# Tuning a nanobody against a Novosphingobium monooxygenase

The target is an antibiotic biosynthesis monooxygenase from Novosphingobium: MILVIGTFRIPPENLALALPLAERVVHATRAEDGCIAYSYAQDLLDPGLIHVSEKWRDRAALDAHFKTAHMQAWITERASLALHDRAIRVFESDEGVAV

The starting nanobody, numbered sequentially along its chain, is: QVQLQESGGGLVQAGGSLRLSCAASGGTDNIYIMAWFRQAPGKAREFAAGINVDDGNTDYEDSVKGRFTISRDNAKNTMYLQMNSLKPEDTAVYYCAAITPIYDEDGYLIDFDDYWGKGTQVTVSS

Structure prediction before any mutation:
Amino acid sequence: MILVIGTFRIPPENLALALPLAERVVHATRAEDGCIAYSYAQDLLDPGLIHVSEKWRDRAALDAHFKTAHMQAWITERASLALHDRAIRVFESDEGVAV
Amino acid sequence: QVQLQESGGGLVQAGGSLRLSCAASGGTDNIYIMAWFRQAPGKAREFAAGINVDDGNTDYEDSVKGRFTISRDNAKNTMYLQMNSLKPEDTAVYYCAAITPIYDEDGYLIDFDDYWGKGTQVTVSS
């Protein structure tokens, strides 16, 4: 299983432009084969800080995700929104234990 | 490092046509997507059209669908935007962008970066 965890920043003035783009990519990504979980979340105390949490069945599923039409649309259309300070890590993991 | 140069902008009457070109150089074998953005006076820079370098798939902003056509030549170093049925609201600086992959130390794709041209002015008169 692959975990993708971290943050990126967007200037707060660009959030309104980013939200419909992010909504489309998140909705479409959640329907992909091998996507277990996929979420972008705004930080409660820092409106320009976006948290990323993803779970993928395997590396092949994550690689296929980058080739989808919805991911291509997202990376292209977001290019002018000044996303910055990307701090995202990829982990290989088991399922963990429920607590 | 990717370098981009736009050309083909100018003044045209409403209903007219223009063809923009974007020549890419330096590290062009890493380009994943090429795109056109435009910035009208007092507005944010916004997506107009994009093309995937590998499979040729295209995407368009709704207001330009059916009027604009993005393409690449066989050499894969030059992108074009054919703009037909131009309207005064198409008046903007048009920017070429290139989207390139970012890999980690182990060769895994982790994100994408963007490179920009200087822009070319398109003015559509009434």

All structures and effects on binding described here are computed predictions, not laboratory measurements.

## The CDR3 and CDR2 loops

Trial 1 makes the swap Asp106→Arg in the binder's CDR3, and the design ranks better. The aspartate has no stable contact, whereas the arginine hydrogen-bonds to the backbone of Val90, in a target strand. Its length and donor groups probably let it reach a partner that aspartate cannot use. Binder Tyr108 also gains a hydrogen bond to target Glu92. This design becomes the running best.

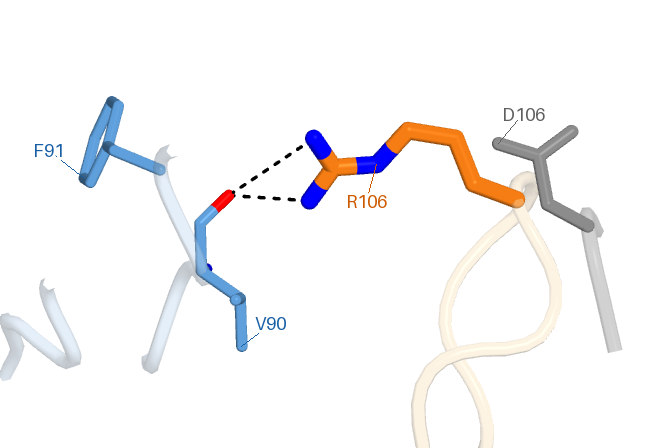
Asp106→Arg beside target Val90 and Phe91, with the old side chain gray, the new one orange and the target's residues blue. Dashes in these pictures mark polar contacts in a single prediction; the text follows the consensus of the predictions, so the two can differ.

In trial 2, Asp54→Glu in CDR2 is predicted to be neutral. Neither side chain engages the target consistently, so the extra methylene seems to have nothing to reach. The running best keeps Asp54.

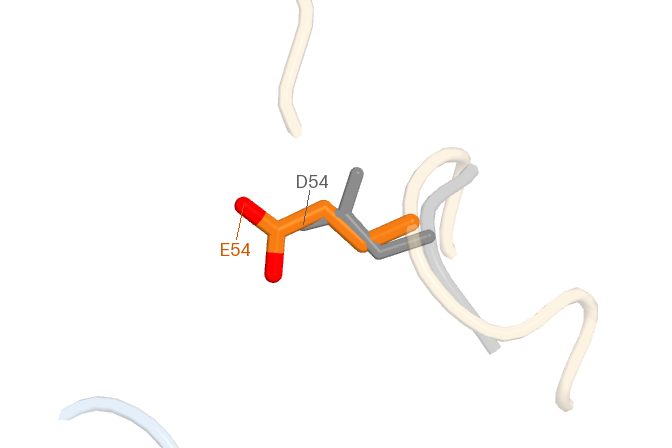
Asp54→Glu, with no target residue close enough to be drawn.

## The target helix around Ile75 and Ala79

Trial 3 tries Ile99→Ser in CDR3, which is predicted to bind far more weakly. The isoleucine rests against target Ile75 and Thr76, which the small, polar serine hardly reaches. Neighboring contacts rearrange, and framework Arg45 loses its backbone hydrogen bond to target Ser80. Nonpolar bulk appears to be needed against this helix, and Ile99 stays.

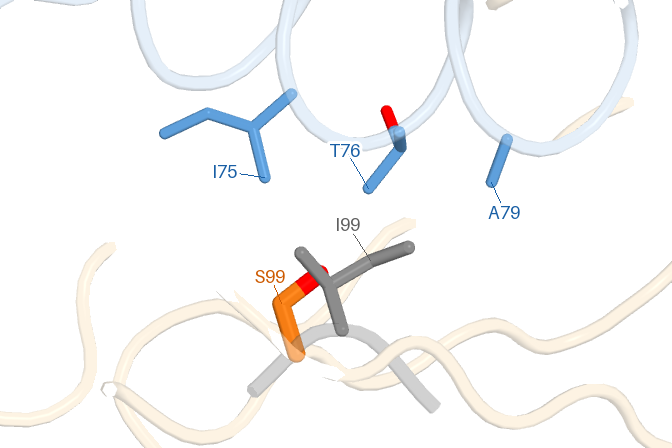
Ile99→Ser near target Ile75, Thr76 and Ala79.

With Ile33→His in CDR1, trial 4 ranks far worse. The isoleucine fits against target Gln72, Ile75 and Thr76, and histidine trades all that packing for a hydrogen bond to Thr76. A polar bond is apparently poor compensation for a close hydrophobic fit, so the swap is dropped.

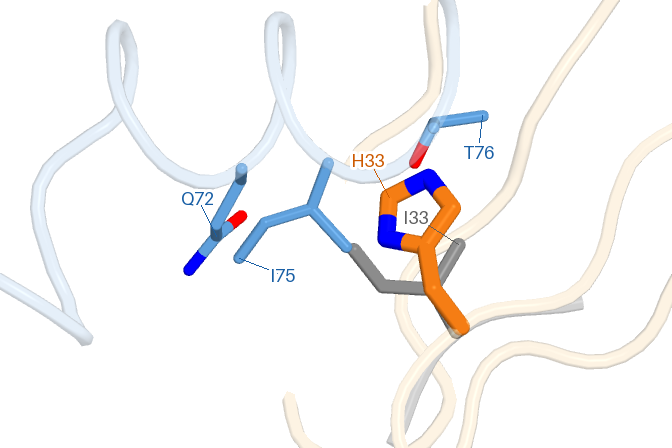
Ile33→His facing target Gln72, Ile75 and Thr76.

Trial 5 introduces Asp114→Glu in CDR3, and the modelled interface improves. Both side chains lie against target Ala79, so the local contacts offer little explanation. Elsewhere, the backbone of binder Arg106 gains a hydrogen bond to target Arg59 and binder Tyr108 settles against target Leu62, although binder Asp111 loses its salt bridge to target Arg78. The longer side chain may let the loop sit more comfortably. Glu114 joins the running best.

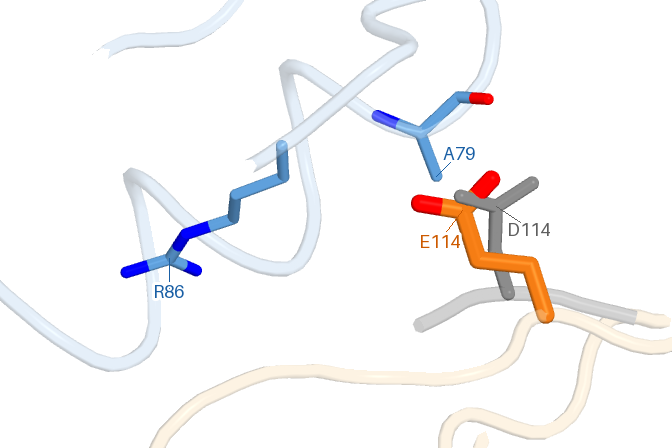
Asp114→Glu with target Ala79 and Arg86.

## CDR3 against Arg86 and Phe66

The swap in trial 6, Asp111→Tyr, is expected to hurt badly. Tyrosine still touches target Arg86 but cannot form the aspartate's salt bridge. Farther along the loop, binder Arg106 and Gly107 lose their hydrogen bonds to target Arg59, and Arg106 also lets go of Val90. This suggests that the bulky, neutral ring disturbs the seating of CDR3 as well as removing a charge pair. Asp111 is retained.

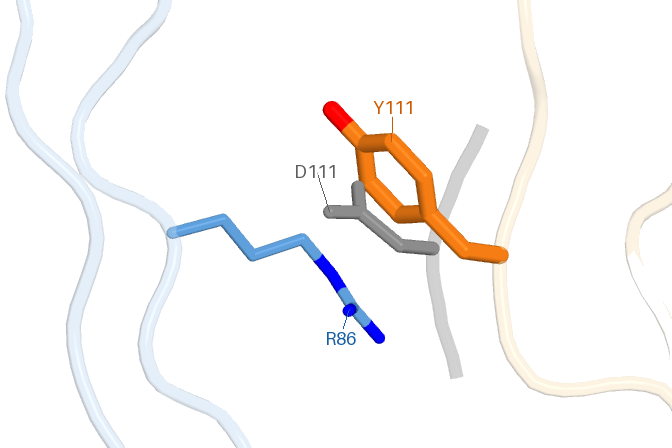
Asp111→Tyr next to target Arg86.

Trial 7 makes Leu109→Pro in CDR3, and the result is predicted to bind more tightly. Each residue offers a nonpolar surface to target Phe66, and the unchanged contacts do not account for the gain. Pro109 is carried forward.

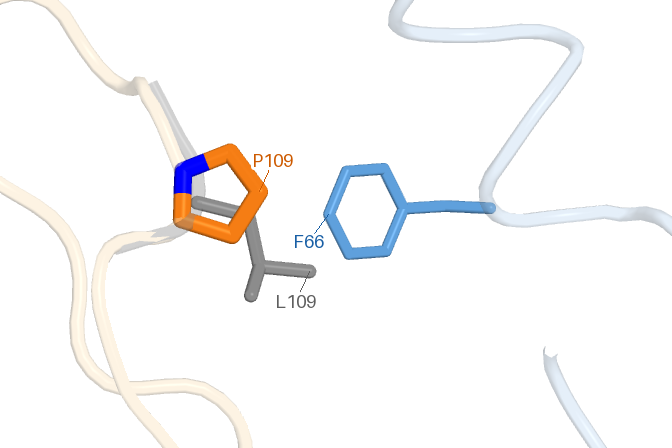
Leu109→Pro against target Phe66.

## Around target Phe66, Lys67 and Gln72

Trial 8 combines Tyr32→Phe in CDR1 with Asn52→Ser in CDR2, and the pair ranks better. Tyr32 hydrogen-bonds to the backbone of target Phe66 and touches Ile75, while phenylalanine, lacking the hydroxyl, leans on Gln72 instead. At binder position 52, packing against Gln72 gives way to a hydrogen bond with it. Binder Asp55 also gains a salt bridge to target Lys67 and a hydrogen bond to Gln72. The two loops may fit around this glutamine more closely, but neither swap can be credited alone. Both enter the running best.

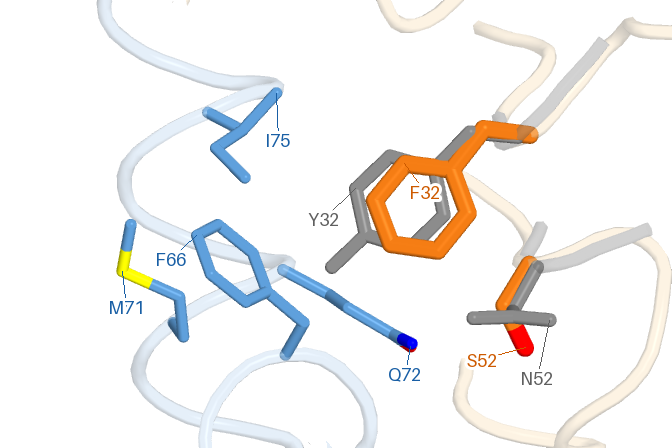
Tyr32→Phe and Asn52→Ser around target Phe66, Met71, Gln72 and Ile75.

Pro109→Met, in trial 9, leaves the ranking about the same. Methionine covers target Phe66 as proline does, and binder Phe32 now touches that ring too. Since a flexible side chain does about as well here, proline's rigidity alone is an unlikely explanation for its advantage over leucine. The running best keeps Pro109.

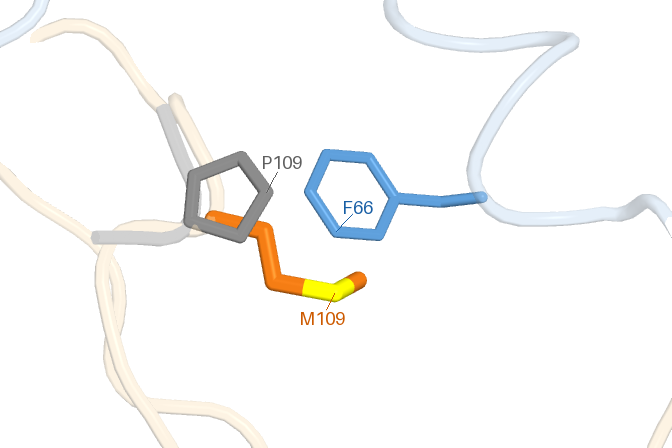
Pro109→Met beside target Phe66.

## CDR3 from Ala79 to the target's strands

Trial 10 restores the starting residue with Glu114→Asp, and the modelled interface deteriorates sharply. The shorter side chain now only grazes target Ala79, and binder Asp55 loses its contacts with target Lys67 and Gln72. Because the charge is unchanged, reach seems the likelier cause. Aspartate did pack against Ala79 in earlier designs, a reminder that a residue's fit depends on the rest of the binder. Glu114 stays.

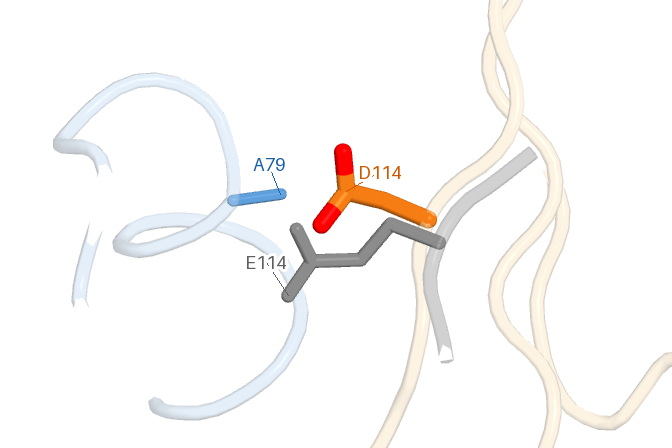
Glu114→Asp near target Ala79.

In trial 11, Tyr108→Gly is predicted to be strongly deleterious. The tyrosine nestles among target Ile2, Arg59, Leu62, Val90 and Glu92, with a hydrogen bond to Glu92. Glycine retains only a glancing contact with Arg59. New salt bridges from binder Asp104 to target Arg59 and from binder Asp111 to target Arg78 do not make up the loss, which suggests that the ring anchors the loop. The swap is discarded.

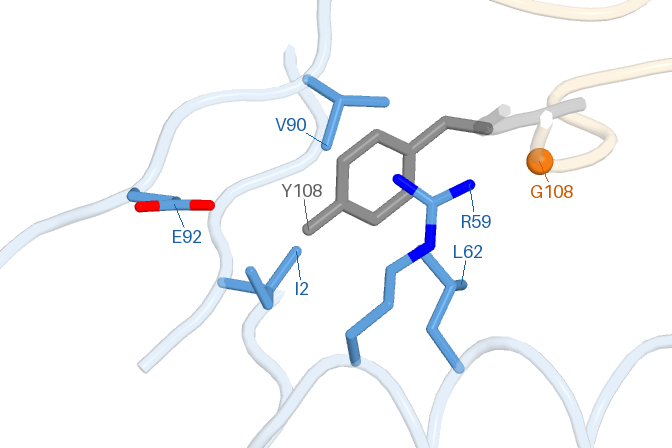
Tyr108→Gly among target Ile2, Arg59, Leu62, Val90 and Glu92.

## CDR2 beside Lys67 and Gln72

Trial 12 tests Asp55→Val, with no appreciable change in rank. Valine gives up the salt bridge to target Lys67 and the hydrogen bond to Gln72, and binder Asp111 loses its salt bridge to target Arg86. Binder Asp54 takes over bonding to Gln72, which may cushion the change. Charge pairs also often contribute little when water competes for them. The running best keeps Asp55.

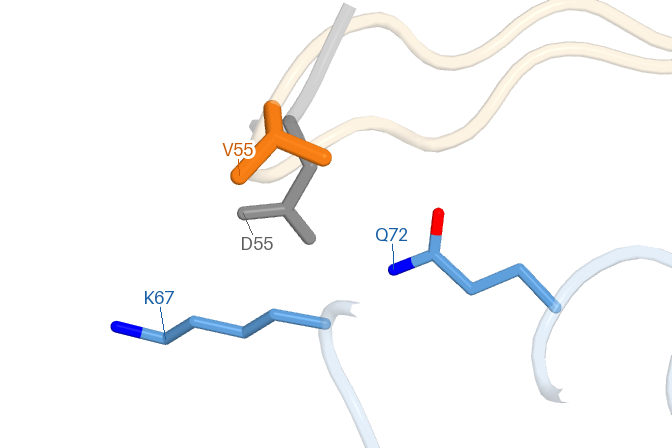
Asp55→Val beside target Lys67 and Gln72.

Asn57→Ile, the swap in trial 13, is predicted to be neutral. The asparagine hydrogen-bonds to target Gln72 and the backbone of Lys67, and it touches Ala69. Isoleucine keeps only the Ala69 contact, and binder Asp55 parts from Lys67. These polar links look dispensable, or else nonpolar packing offsets their loss. Asn57 remains.

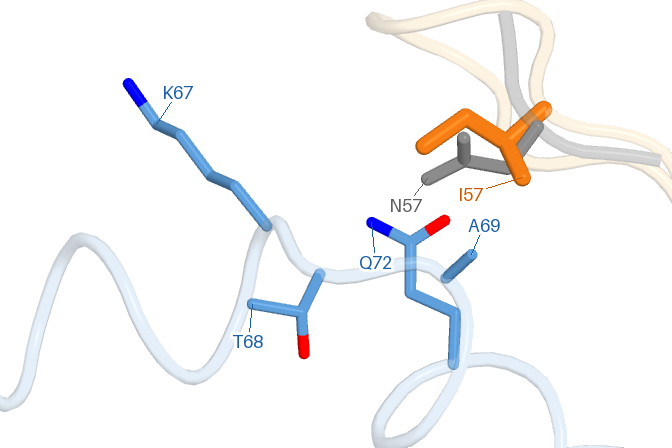
Asn57→Ile with target Lys67, Thr68, Ala69 and Gln72.

## Along CDR3

Trial 14 makes Phe112→Ser, and the design ranks far worse. The phenylalanine spans target Phe66 and Ile75, whereas serine merely brushes Ile75 and Arg78. The whole nanobody shifts on the target, and binder Ile33 comes away from Ile75 and Thr76. The ring probably both fills a hydrophobic patch and sets the binder's orientation, and it is retained.

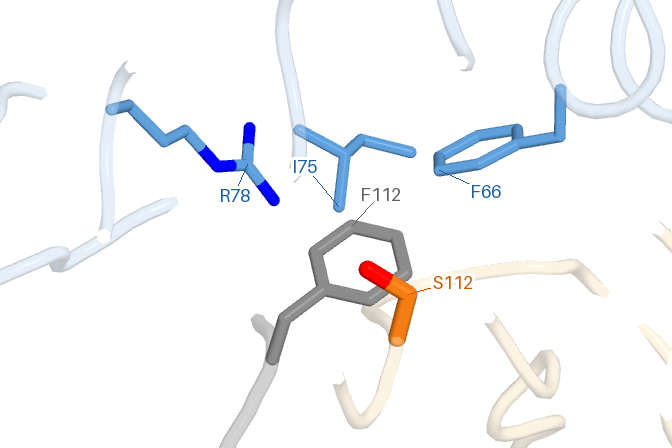
Phe112→Ser near target Phe66, Ile75 and Arg78.

With Arg106→Tyr, trial 15 is predicted to bind much more weakly. The hydrogen bonds to target Arg59 and the Val90 backbone both disappear, and tyrosine finds no lasting contact. CDR2 also loses its links to target Lys67. As neither aspartate nor tyrosine engages the target from here, size alone seems insufficient, and arginine's flexible reach and donor groups probably matter. Arg106 stays.

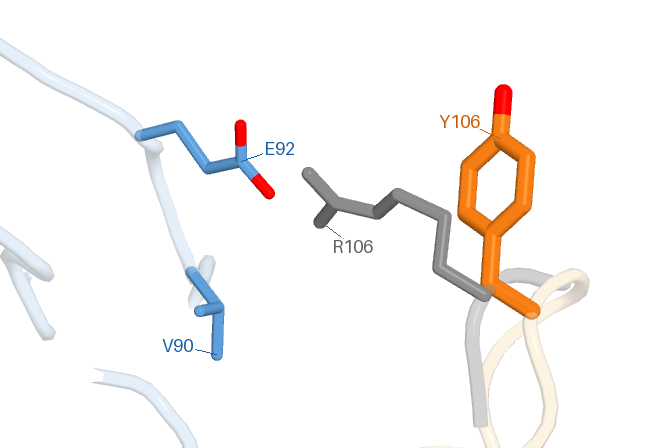
Arg106→Tyr near target Val90 and Glu92.

Trial 16 pairs Gly107→Ser with Glu114→Tyr, and the design ranks about level with the running best. Ser107 preserves the glycine's backbone hydrogen bond to target Arg59. Tyr114 still packs against target Ala79 and adds hydrogen bonds to Arg78 and the Ile75 backbone. The extra bonds bring no net gain, though one swap could be masking the other. Neither is adopted.

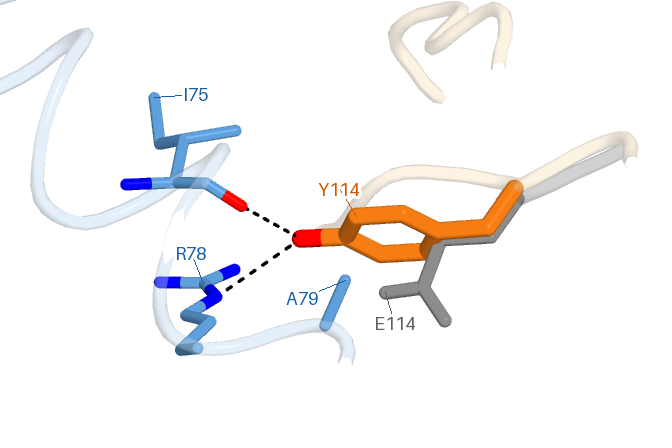
Glu114→Tyr with target Ile75, Arg78 and Ala79.

## What the target wants from a binder

The overall best is the design from trial 8, carrying Tyr32→Phe, Asn52→Ser, Asp106→Arg, Leu109→Pro and Asp114→Glu. It ranks far better than the start, and its interface is predicted with confidence.

Its sequence is: QVQLQESGGGLVQAGGSLRLSCAASGGTDNIFIMAWFRQAPGKAREFAAGISVDDGNTDYEDSVKGRFTISRDNAKNTMYLQMNSLKPEDTAVYYCAAITPIYDERGYPIDFDEYWGKGTQVTVSS

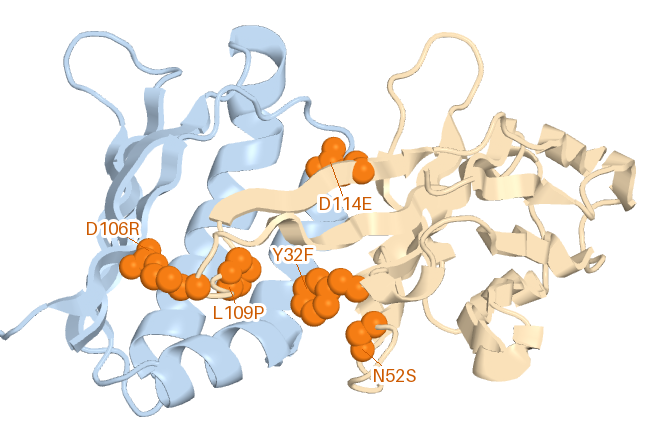
The whole final complex, with the target pale blue, the binder pale orange and the side chains that differ from the start as orange spheres.

The predictions favor a hydrophobic center, with binder Ile33, Ile99 and Phe112 covering target Ile75 and its neighbors Phe66 and Thr76. They also favor a firmly seated CDR3: aromatic Tyr108 between target Leu62, Val90 and Glu92, Arg106 donating a hydrogen bond to the Val90 backbone, and small, acidic Asp111 beside target Arg86.

Binder position 114 prefers glutamate to aspartate against target Ala79, while position 109 accepts proline or methionine against target Phe66. Phe32 and Ser52 are favored as a pair around target Gln72. Binder positions 54, 55 and 57 each tolerate the swap tried there.

The models argue against small or polar replacements in the hydrophobic center, removing the ring at binder position 108, shortening Glu114, and placing tyrosine at 106 or 111. They do not reliably reward added hydrogen bonds or salt bridges, least of all where close packing is given up.